# Mutating a nanobody against an EfeO-type cupredoxin-like protein

Our target was an EfeO-type cupredoxin-like domain-containing protein from Gammaproteobacteria: MRKFLLPAVAVAVLAGLWWWLKPVSGAPTEPQTRHYRLSFVDGQYQGPETLTAYQGDTVQFDVFSDQDDAMHVHGYEKHLVLPSGATAVLRFTAENSGRFMLELHGSDLQFGALEVYPRR

Our starting binder was this nanobody: QVQLQESGGGLVQPGGSLRLSCAASGFTLSEVPMSWVRQAPGEGREWVSSIESDDGDTYYDDSVKGRFTIARDNVKNTLYLLMDSLKSDDTAVYYCTTYFYDSGTGKSRLVWGQGTQVTVSS

The predicted pose of the binder on its target:
């Protein structure tokens, strides 16, 4: 049964061409400040599940919650008290690459992740 | 019993300085993140500054950056807000607050002080 051999080869060739021809997006050569505005209303996060930065970037979170809470950036071990109805700020240098979970402690909500890509 | 008690507010002229204190009892201040929050009459809460528990990193609202300094004294178990170059817009009641986990109930909540009044007027 050779009916699937030609489609499999075509898929492999297209995958190889896609990999070889896909745009290579290099890391920015200089550190940048990454601003993220996070909003929590009725204990629910409104925004993207994955936030990205490059190693060496400054990450700034402007965080609003309509309920008293606290935010935790796992791995970096950053904590921010969130008084209800106010926007609080957390800012740090993303020196370690990896994927770091973001959580609200009071709501027990793992709402997303910070992905920090390596920088050459 | 976990408590926070602010002091050091008062009446000051524009351009003046104040040091606010927040005495903590029932817990170790350096083990939790701490924040200053202010509220003027008829306005919502405004976050002013925070300090981390671990590395002691500090954060400031843009309106106070360069004028206010948050600090803590672990020996006295006391948080400070050093306010310089005060403006009329800084007039508010100032509160310190933290996120406290009560291991006895298994619940967390913000703990607030009673506040201290800061008034900046000529």
């Amino acid at each position: 049964m050779r009916k699937f051999l030609l489609p499999a080869v075509a898929v492999a060739v297209l995958a190889g061409l896609w990999w070889w021809l896909k745009p290579v997006s290099g890391a920015p050569t200089e550190p940048q400040t990454r601003h993220y505005r996070l909003s929590f209303v009725d204990g629910q996060y409104q925004g993207p599940e994955t936030l990205t930065a490059y190693q060496g970037d400054t990450v700034q979170f402007d965080v609003f919650s309509d309920q008293d809470d606290a935010m935790h950036v796992h791995g970096y071990e950053k904590h921010l008290v969130l008084p209800s109805g106010a926007t609080a700020v957390l800012r740090f240098t993303a020196e370690n690459s990896g994927r770091f979970m973001l959580e609200l402690h009071g709501s027990d909500l793992q709402f997303g992740a910070l992905e920090v890509y390596p920088r050459r | 019993q976990v408590q926070l008690q602010e002091s050091g507010g008062g009446l000051v002229q524009p351009g003046g300085s104040l040091r606010l204190s927040c005495a903590a009892s029932g817990f170790t201040l350096s083990e939790v993140p701490m924040s200053w929050v202010r509220q003027a009459p008829g306005e919502g809460r405004e976050w002013v500054s925070s300090i981390e528990s671990d590395d002691g990193d500090t954060y400031y609202d843009d309106s106070v950056k360069g004028r206010f300094t948050i600090a803590r004294d672990n020996v006295k178990n006391t948080l400070y807000l050093l306010m310089d170059s005060l403006k009329s817009d800084d007039t508010a009641v100032y509160y310190c607050t933290t996120y406290f986990y009560d291991s006895g109930t298994g619940k967390s909540r913000l703990v607030w002080g009673q506040g201290t009044q800061v008034t900046v007027s000529s």

Let's begin with the site, numbering each chain sequentially rather than by an antibody scheme. Its center was a target strand running from Glu77 to Leu82, followed by a loop carrying Pro83 and Ser84 and another strand from Ala88 to Arg91. Target Asp68, Asp69, Ala70, His105 and Gly106 formed an adjoining patch.

The nanobody's CDR1 loop met the central strand, CDR2 reached target Lys78, Leu90 and Arg91, and CDR3 covered the adjoining patch. The framework took part too: binder Val37 and Trp112 lay against target Pro83, Trp47 against Ala88 and Val89, and Arg45 engaged Asp68 and Ser84.

Every structure here, and every verdict of stronger, weaker or unchanged binding, came from calculation rather than measurement. Each mutation was made on the best design so far, which I'll call the baseline.

## 1. Ser50→Tyr

We begin in CDR2, where Ser50→Tyr was predicted to impair binding severely. The serine had only grazed target Leu80. Tyrosine reached farther, lying against His79 and Leu80 and forming a hydrogen bond to the His79 backbone, while binder Pro33 lost its contact with target Val81. One reading is that the bulky ring disturbed the fit along the central strand, at a cost that its new contacts could not repay.

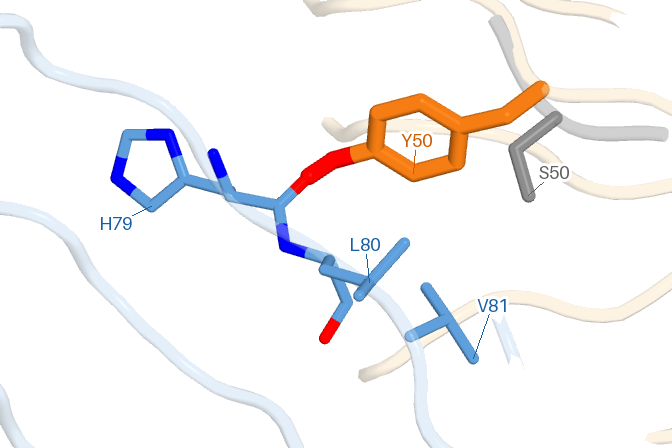
Ser50→Tyr, with the old side chain in gray, the new one in orange, and target His79, Leu80 and Val81 in blue. Dashes in these pictures mark polar contacts in a single prediction; the text counts only contacts that most of the models share.

## 2. Pro33→Glu

With Pro33→Glu in CDR1, computed binding went down sharply. Proline had rested against target His79 and Val81. Glutamate kept those contacts, added Leu80 and hydrogen-bonded to the Val81 backbone, so the contacts alone did not explain the loss. Partly burying a charge is generally expensive, and removing proline may also have loosened the loop.

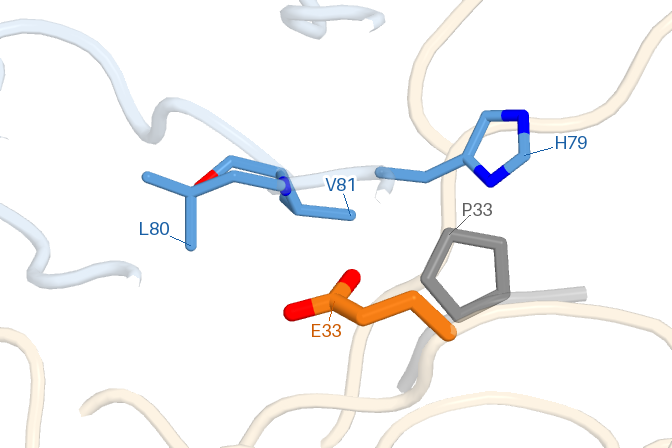
Pro33→Glu beside target His79, Leu80 and Val81.

## 3. Glu52→Asn

Back in CDR2, Glu52→Asn was predicted to be tolerated, with binding about unchanged. Glutamate had lain alongside target Lys78 and hydrogen-bonded to the His79 backbone. The shorter, neutral asparagine gave up the lysine contact but kept the bond, which suggested that the negative charge was dispensable here. With no gain, the mutation was not carried forward.

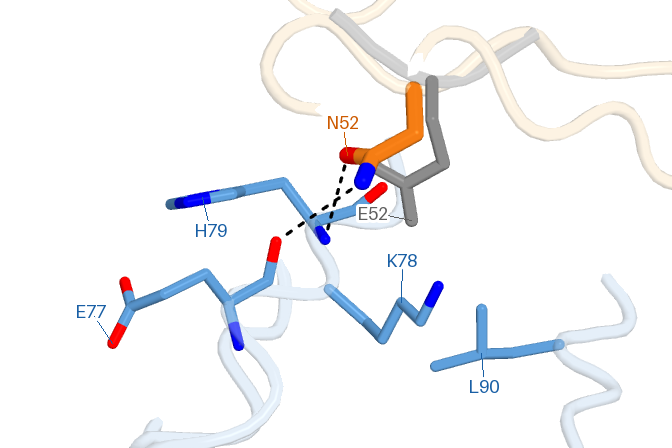
Glu52→Asn with target Glu77, Lys78, His79 and Leu90.

## 4. Pro33→Val

The calculation disfavored Pro33→Val. Valine touched target His79 and Val81 just as proline had, and it brought no charge, so the contacts offered no clear reason. Remember, though, that proline's ring restricts its own backbone. That restraint may have helped shape CDR1 in a way that another small nonpolar residue could not.

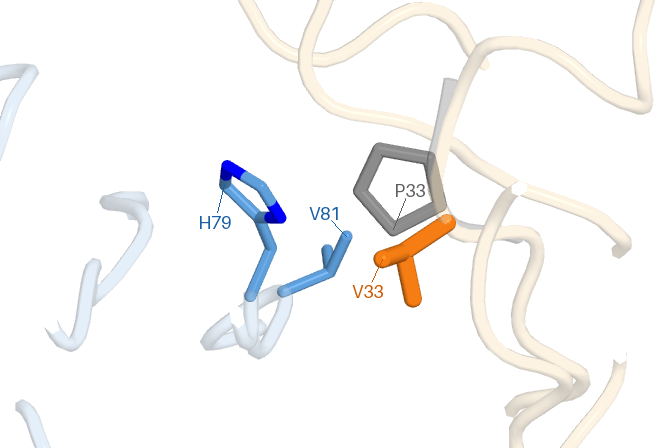
Pro33→Val next to target His79 and Val81.

## 5. Pro33→Gln

For Pro33→Gln, the predicted effect was negative. Glutamine stayed against target His79, gave up the packing on Val81, and hydrogen-bonded to the backbone of both. Binder Glu52 also gained a hydrogen bond to target His79. These additions apparently could not make up for losing proline. The penalty was milder than with glutamate, consistent with an extra cost for charge at this position.

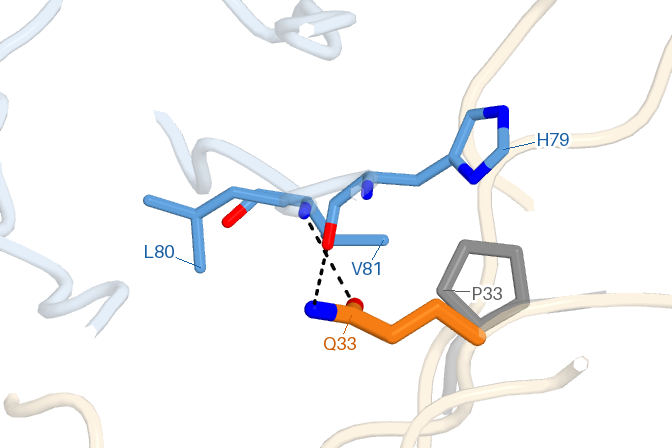
Pro33→Gln alongside target His79, Leu80 and Val81.

## 6. Asp55→Thr

Asp55→Thr, in CDR2, was predicted to be damaging. Aspartate had formed a salt bridge with target Lys78, whereas the neutral threonine hardly reached that lysine. The lost charge pairing was the likely cause, even though binder Asp57 offered the same lysine another partner. Compare this with binder position 52, where an acid that made no salt bridge could be replaced.

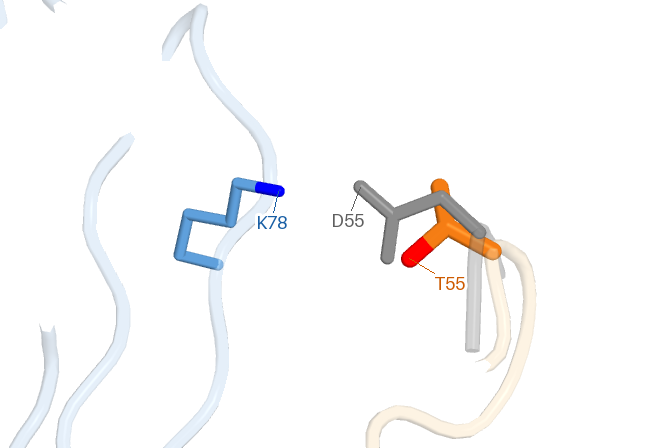
Asp55→Thr and target Lys78.

## 7. Thr97→Met

At the base of CDR3, Thr97→Met was strongly disfavored by the calculation. Threonine had made only glancing contact with target Val81, and methionine pressed against both Val81 and Pro83. But consider the rest of the interface. Binder Glu52 lost its hold on target Lys78 and the His79 backbone, and binder Leu110 came off target Val81, although binder Tyr59 gained a hydrogen bond to the backbone of target Arg91. The longer side chain may have acted as a wedge that shifted the nanobody.

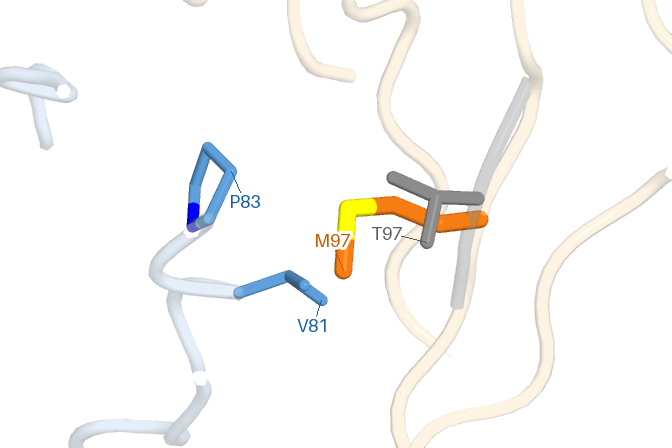
Thr97→Met near target Val81 and Pro83.

## 8. Ser50→Gln

Ser50→Gln was predicted to improve binding, and this design became the baseline. Where serine had scarcely reached target Leu80, glutamine lay against it and hydrogen-bonded to the backbone of His79 and Val81. Elsewhere, binder Trp47 gained contact with target Pro83, and binder Leu110 lost contact with target Asp69.

Why might glutamine suit this spot? An exposed strand presents backbone groups that need hydrogen-bond partners, and an amide can both donate and accept. Glutamine seemed to supply that chemistry with the reach that serine lacked, and without tyrosine's bulk.

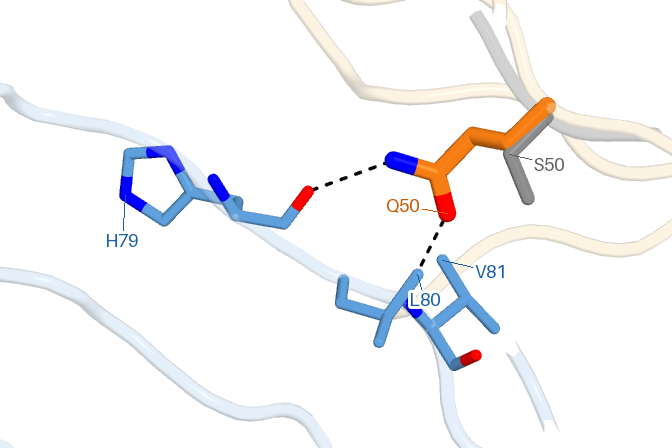
Ser50→Gln beside target His79, Leu80 and Val81.

## 9. Tyr99→Leu

Computed binding held about level with Tyr99→Leu in CDR3. In the new baseline, tyrosine touched target Asp69, Ala70 and His105 and hydrogen-bonded to the Gly106 backbone. Leucine kept only the Ala70 and His105 contacts, and binder Leu110 lost target Pro83. Meanwhile, binder Pro33 met target His79, binder Ser35 met target Val81, and binder Trp112 hydrogen-bonded to target Asp68. The gains and losses may have canceled, and Tyr99 stayed.

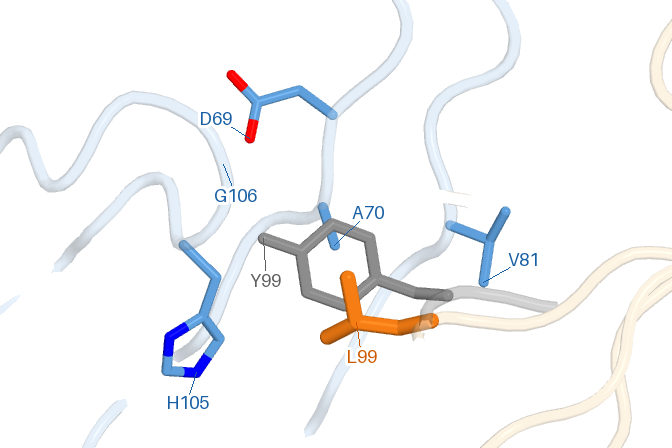
Tyr99→Leu among target Asp69, Ala70, Val81, His105 and Gly106.

## 10. Gln50→Phe

Gln50→Phe was predicted to be highly damaging. The calculation could not place this design on the target reliably, so I can't tell you what phenylalanine touched. Its side chain, however, cannot make the hydrogen bonds that glutamine had made to target His79 and Val81. Together with the tyrosine result, this suggested that an aromatic ring was a poor match for the position.

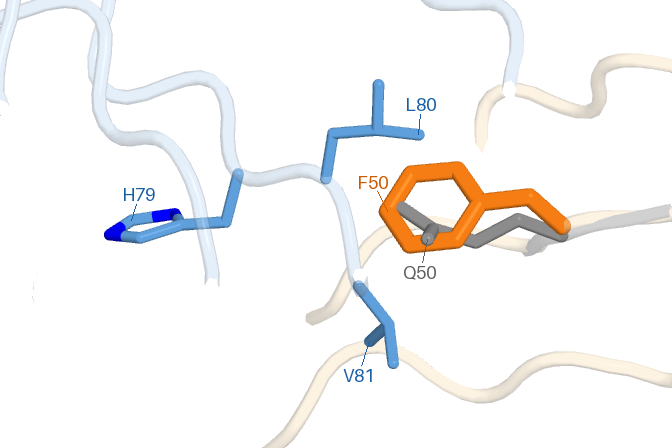
Gln50→Phe, superimposed on the baseline's pose, with target His79, Leu80 and Val81.

## 11. Ser108→Gly

The predicted effect of Ser108→Gly, in CDR3, was neutral. Neither serine nor glycine made lasting contact with the target, although binder Pro33 picked up target His79. The serine side chain apparently contributed little, so removing it cost little. The baseline stayed as it was.

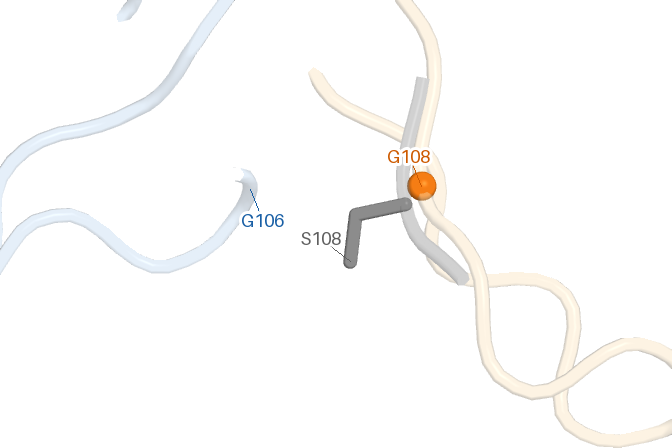
Ser108→Gly shown with target Gly106.

## 12. Leu110→Val

Farther along CDR3, Leu110→Val sent computed binding down. Leucine had spanned target Asp68, Val81 and Pro83. Valine kept Asp68 and Val81 but exchanged Pro83 for Asp69, while binder Trp112 gained packing and a hydrogen bond with target Asp68. Trading the nonpolar surface of a proline for an aspartate was probably a poor bargain for a hydrophobic side chain.

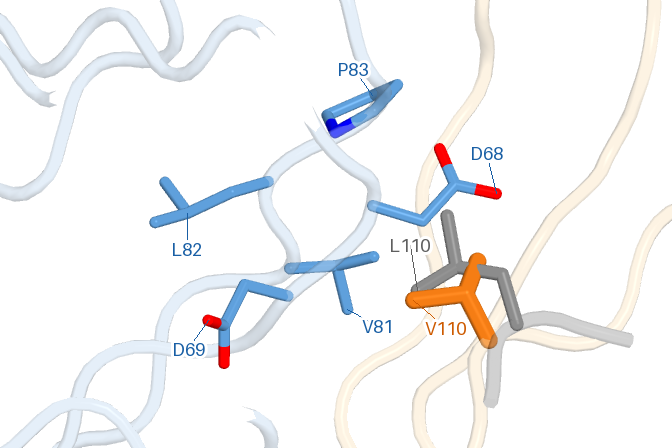
Leu110→Val with target Asp68, Asp69, Val81, Leu82 and Pro83.

## 13. Gln50→Met

Gln50→Met was predicted to impair binding greatly. Methionine lay against target His79 and Leu80, but the hydrogen bonds to the His79 and Val81 backbone were gone. A new hydrogen bond from binder Tyr59 to target Lys78 and a salt bridge from binder Asp62 to target Arg91 did not compensate. Because methionine resembles glutamine in length and flexibility, this comparison pointed to the amide itself as the important feature.

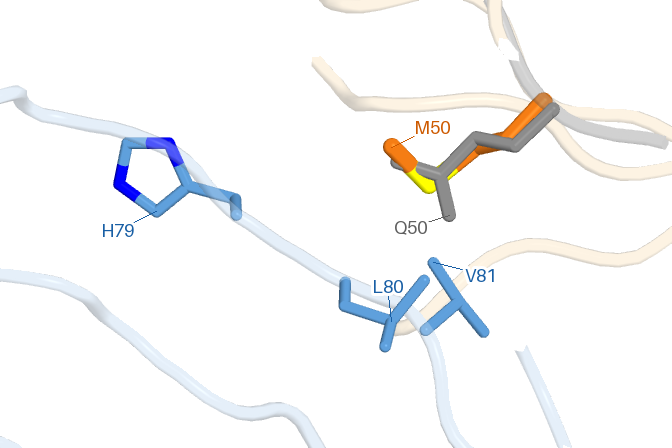
Gln50→Met next to target His79, Leu80 and Val81.

## 14. Leu110→Tyr

Leu110→Tyr was disfavored by the calculation. Tyrosine settled against target Asp68 and Asp69 and hydrogen-bonded to their backbone and that of Ala70. In doing so, it gave up leucine's contacts with target Val81 and Pro83. Notice that valine and tyrosine both lost Pro83. I would infer that covering this nonpolar surface mattered more here than adding polar contacts.

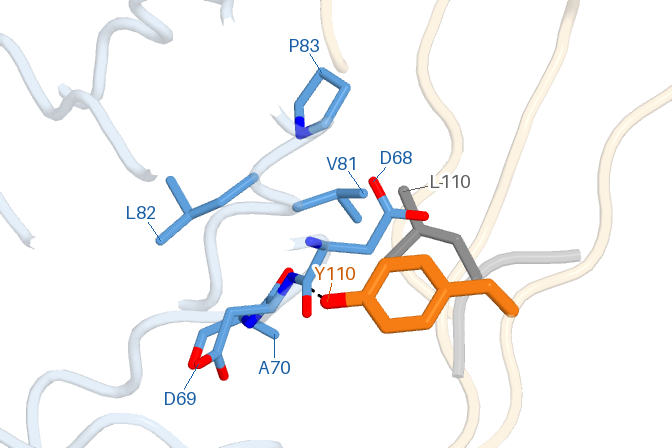
Leu110→Tyr among target Asp68, Asp69, Ala70, Val81, Leu82 and Pro83.

## 15. Thr98→Leu

Thr98→Leu, near the start of CDR3, had a negative predicted effect. Threonine had only brushed target Val81, and leucine made no persistent target contact. Binder Pro33 also shifted from target Val81 to His79. Such small changes did not readily explain the outcome, though the larger side chain might have altered how the loops sat.

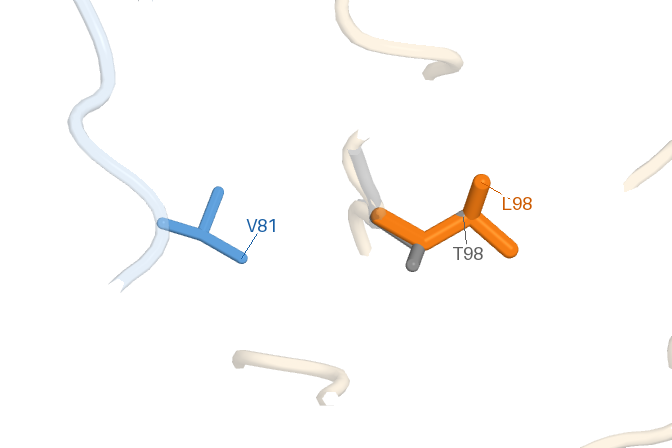
Thr98→Leu and target Val81.

## 16. Tyr59→Ser

In CDR2, Tyr59→Ser was predicted to leave binding much the same. The tyrosine had rested on target Leu90 and Arg91. Serine instead touched Val89 and hydrogen-bonded to its backbone, while binder Pro33 gained contact with target His79. One way of holding this strand seemed to substitute for another, and the baseline kept its tyrosine.

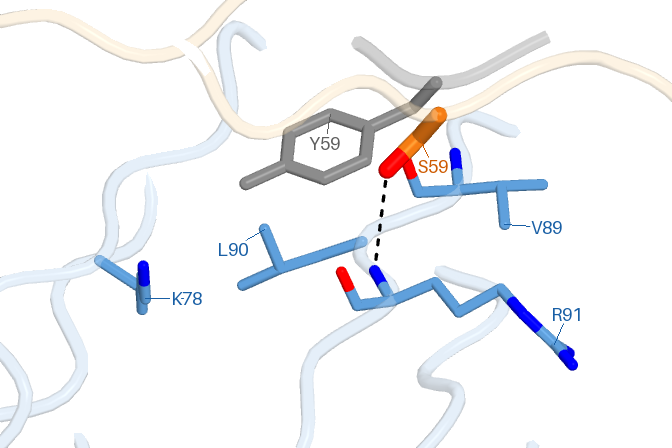
Tyr59→Ser with target Lys78, Val89, Leu90 and Arg91.

## 17. Ser108→Leu

Ser108→Leu was predicted to be advantageous and was carried forward. Serine had found no stable partner on the target, but leucine nestled against Asp69, Ala70, His105 and Gly106. Its CDR3 neighbors adjusted. Binder Tyr99 gave up target Asp69, His105 and the hydrogen bond to Gly106 while gaining Val81, and binder Tyr101 gained a hydrogen bond to target His105.

Recall that glycine here had made little difference. The benefit plausibly came from a nonpolar side chain long enough to reach the patch, together with the rearrangement around it.

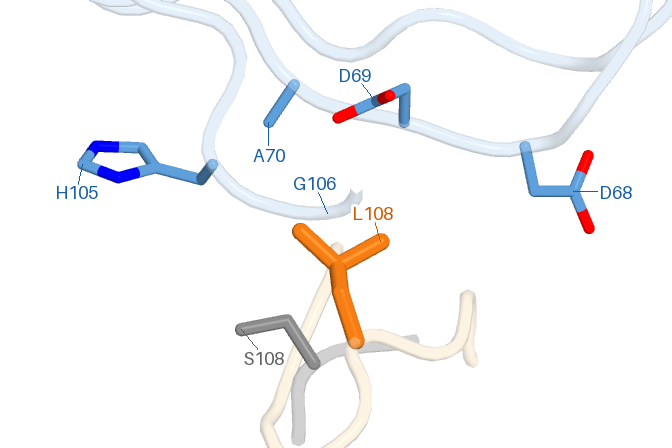
Ser108→Leu beside target Asp68, Asp69, Ala70, His105 and Gly106.

## The final design and what the target wanted

The best design overall carried Ser50→Gln + Ser108→Leu. It was predicted to bind far better than the starting nanobody, and its interface was modelled with confidence.

Its sequence was: QVQLQESGGGLVQPGGSLRLSCAASGFTLSEVPMSWVRQAPGEGREWVSQIESDDGDTYYDDSVKGRFTIARDNVKNTLYLLMDSLKSDDTAVYYCTTYFYDSGTGKLRLVWGQGTQVTVSS

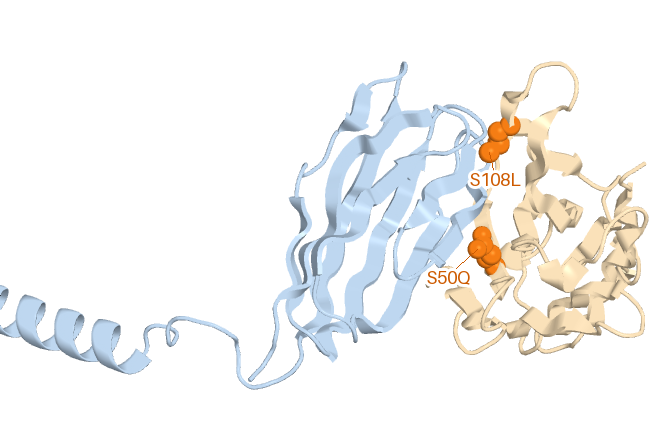
The whole final complex, with the target in pale blue, the binder in pale orange, and the side chains from Ser50→Gln + Ser108→Leu as orange spheres.

So what should you take away? Along the target's central strand, the predictions favored glutamine at binder position 50, whose amide could pair with the backbone of target His79 and Val81. They favored proline at binder position 33, and an acid at 55 to join Asp57 in pairing with target Lys78.

In CDR3, they favored leucine at 108 to cover the patch around target Ala70 and His105, and leucine at 110 to reach target Val81 and Pro83. Binder Val37, Trp47 and Trp112 surrounded that same proline, and binder Arg45 paired with target Asp68, although these framework positions were never varied. There was some latitude at binder positions 52, 59 and 99, which accepted asparagine, serine and leucine, respectively.

The predictions argued against aromatic or nonpolar replacements at binder position 50, against a negative charge at 33, and against longer hydrophobic side chains in place of Thr97 and Thr98. Extra contacts alone were a poor guide: several designs gained hydrogen bonds and still lost computed binding. The favored mutations extended small, barely engaged side chains to meet the target with chemistry suited to the surface they faced.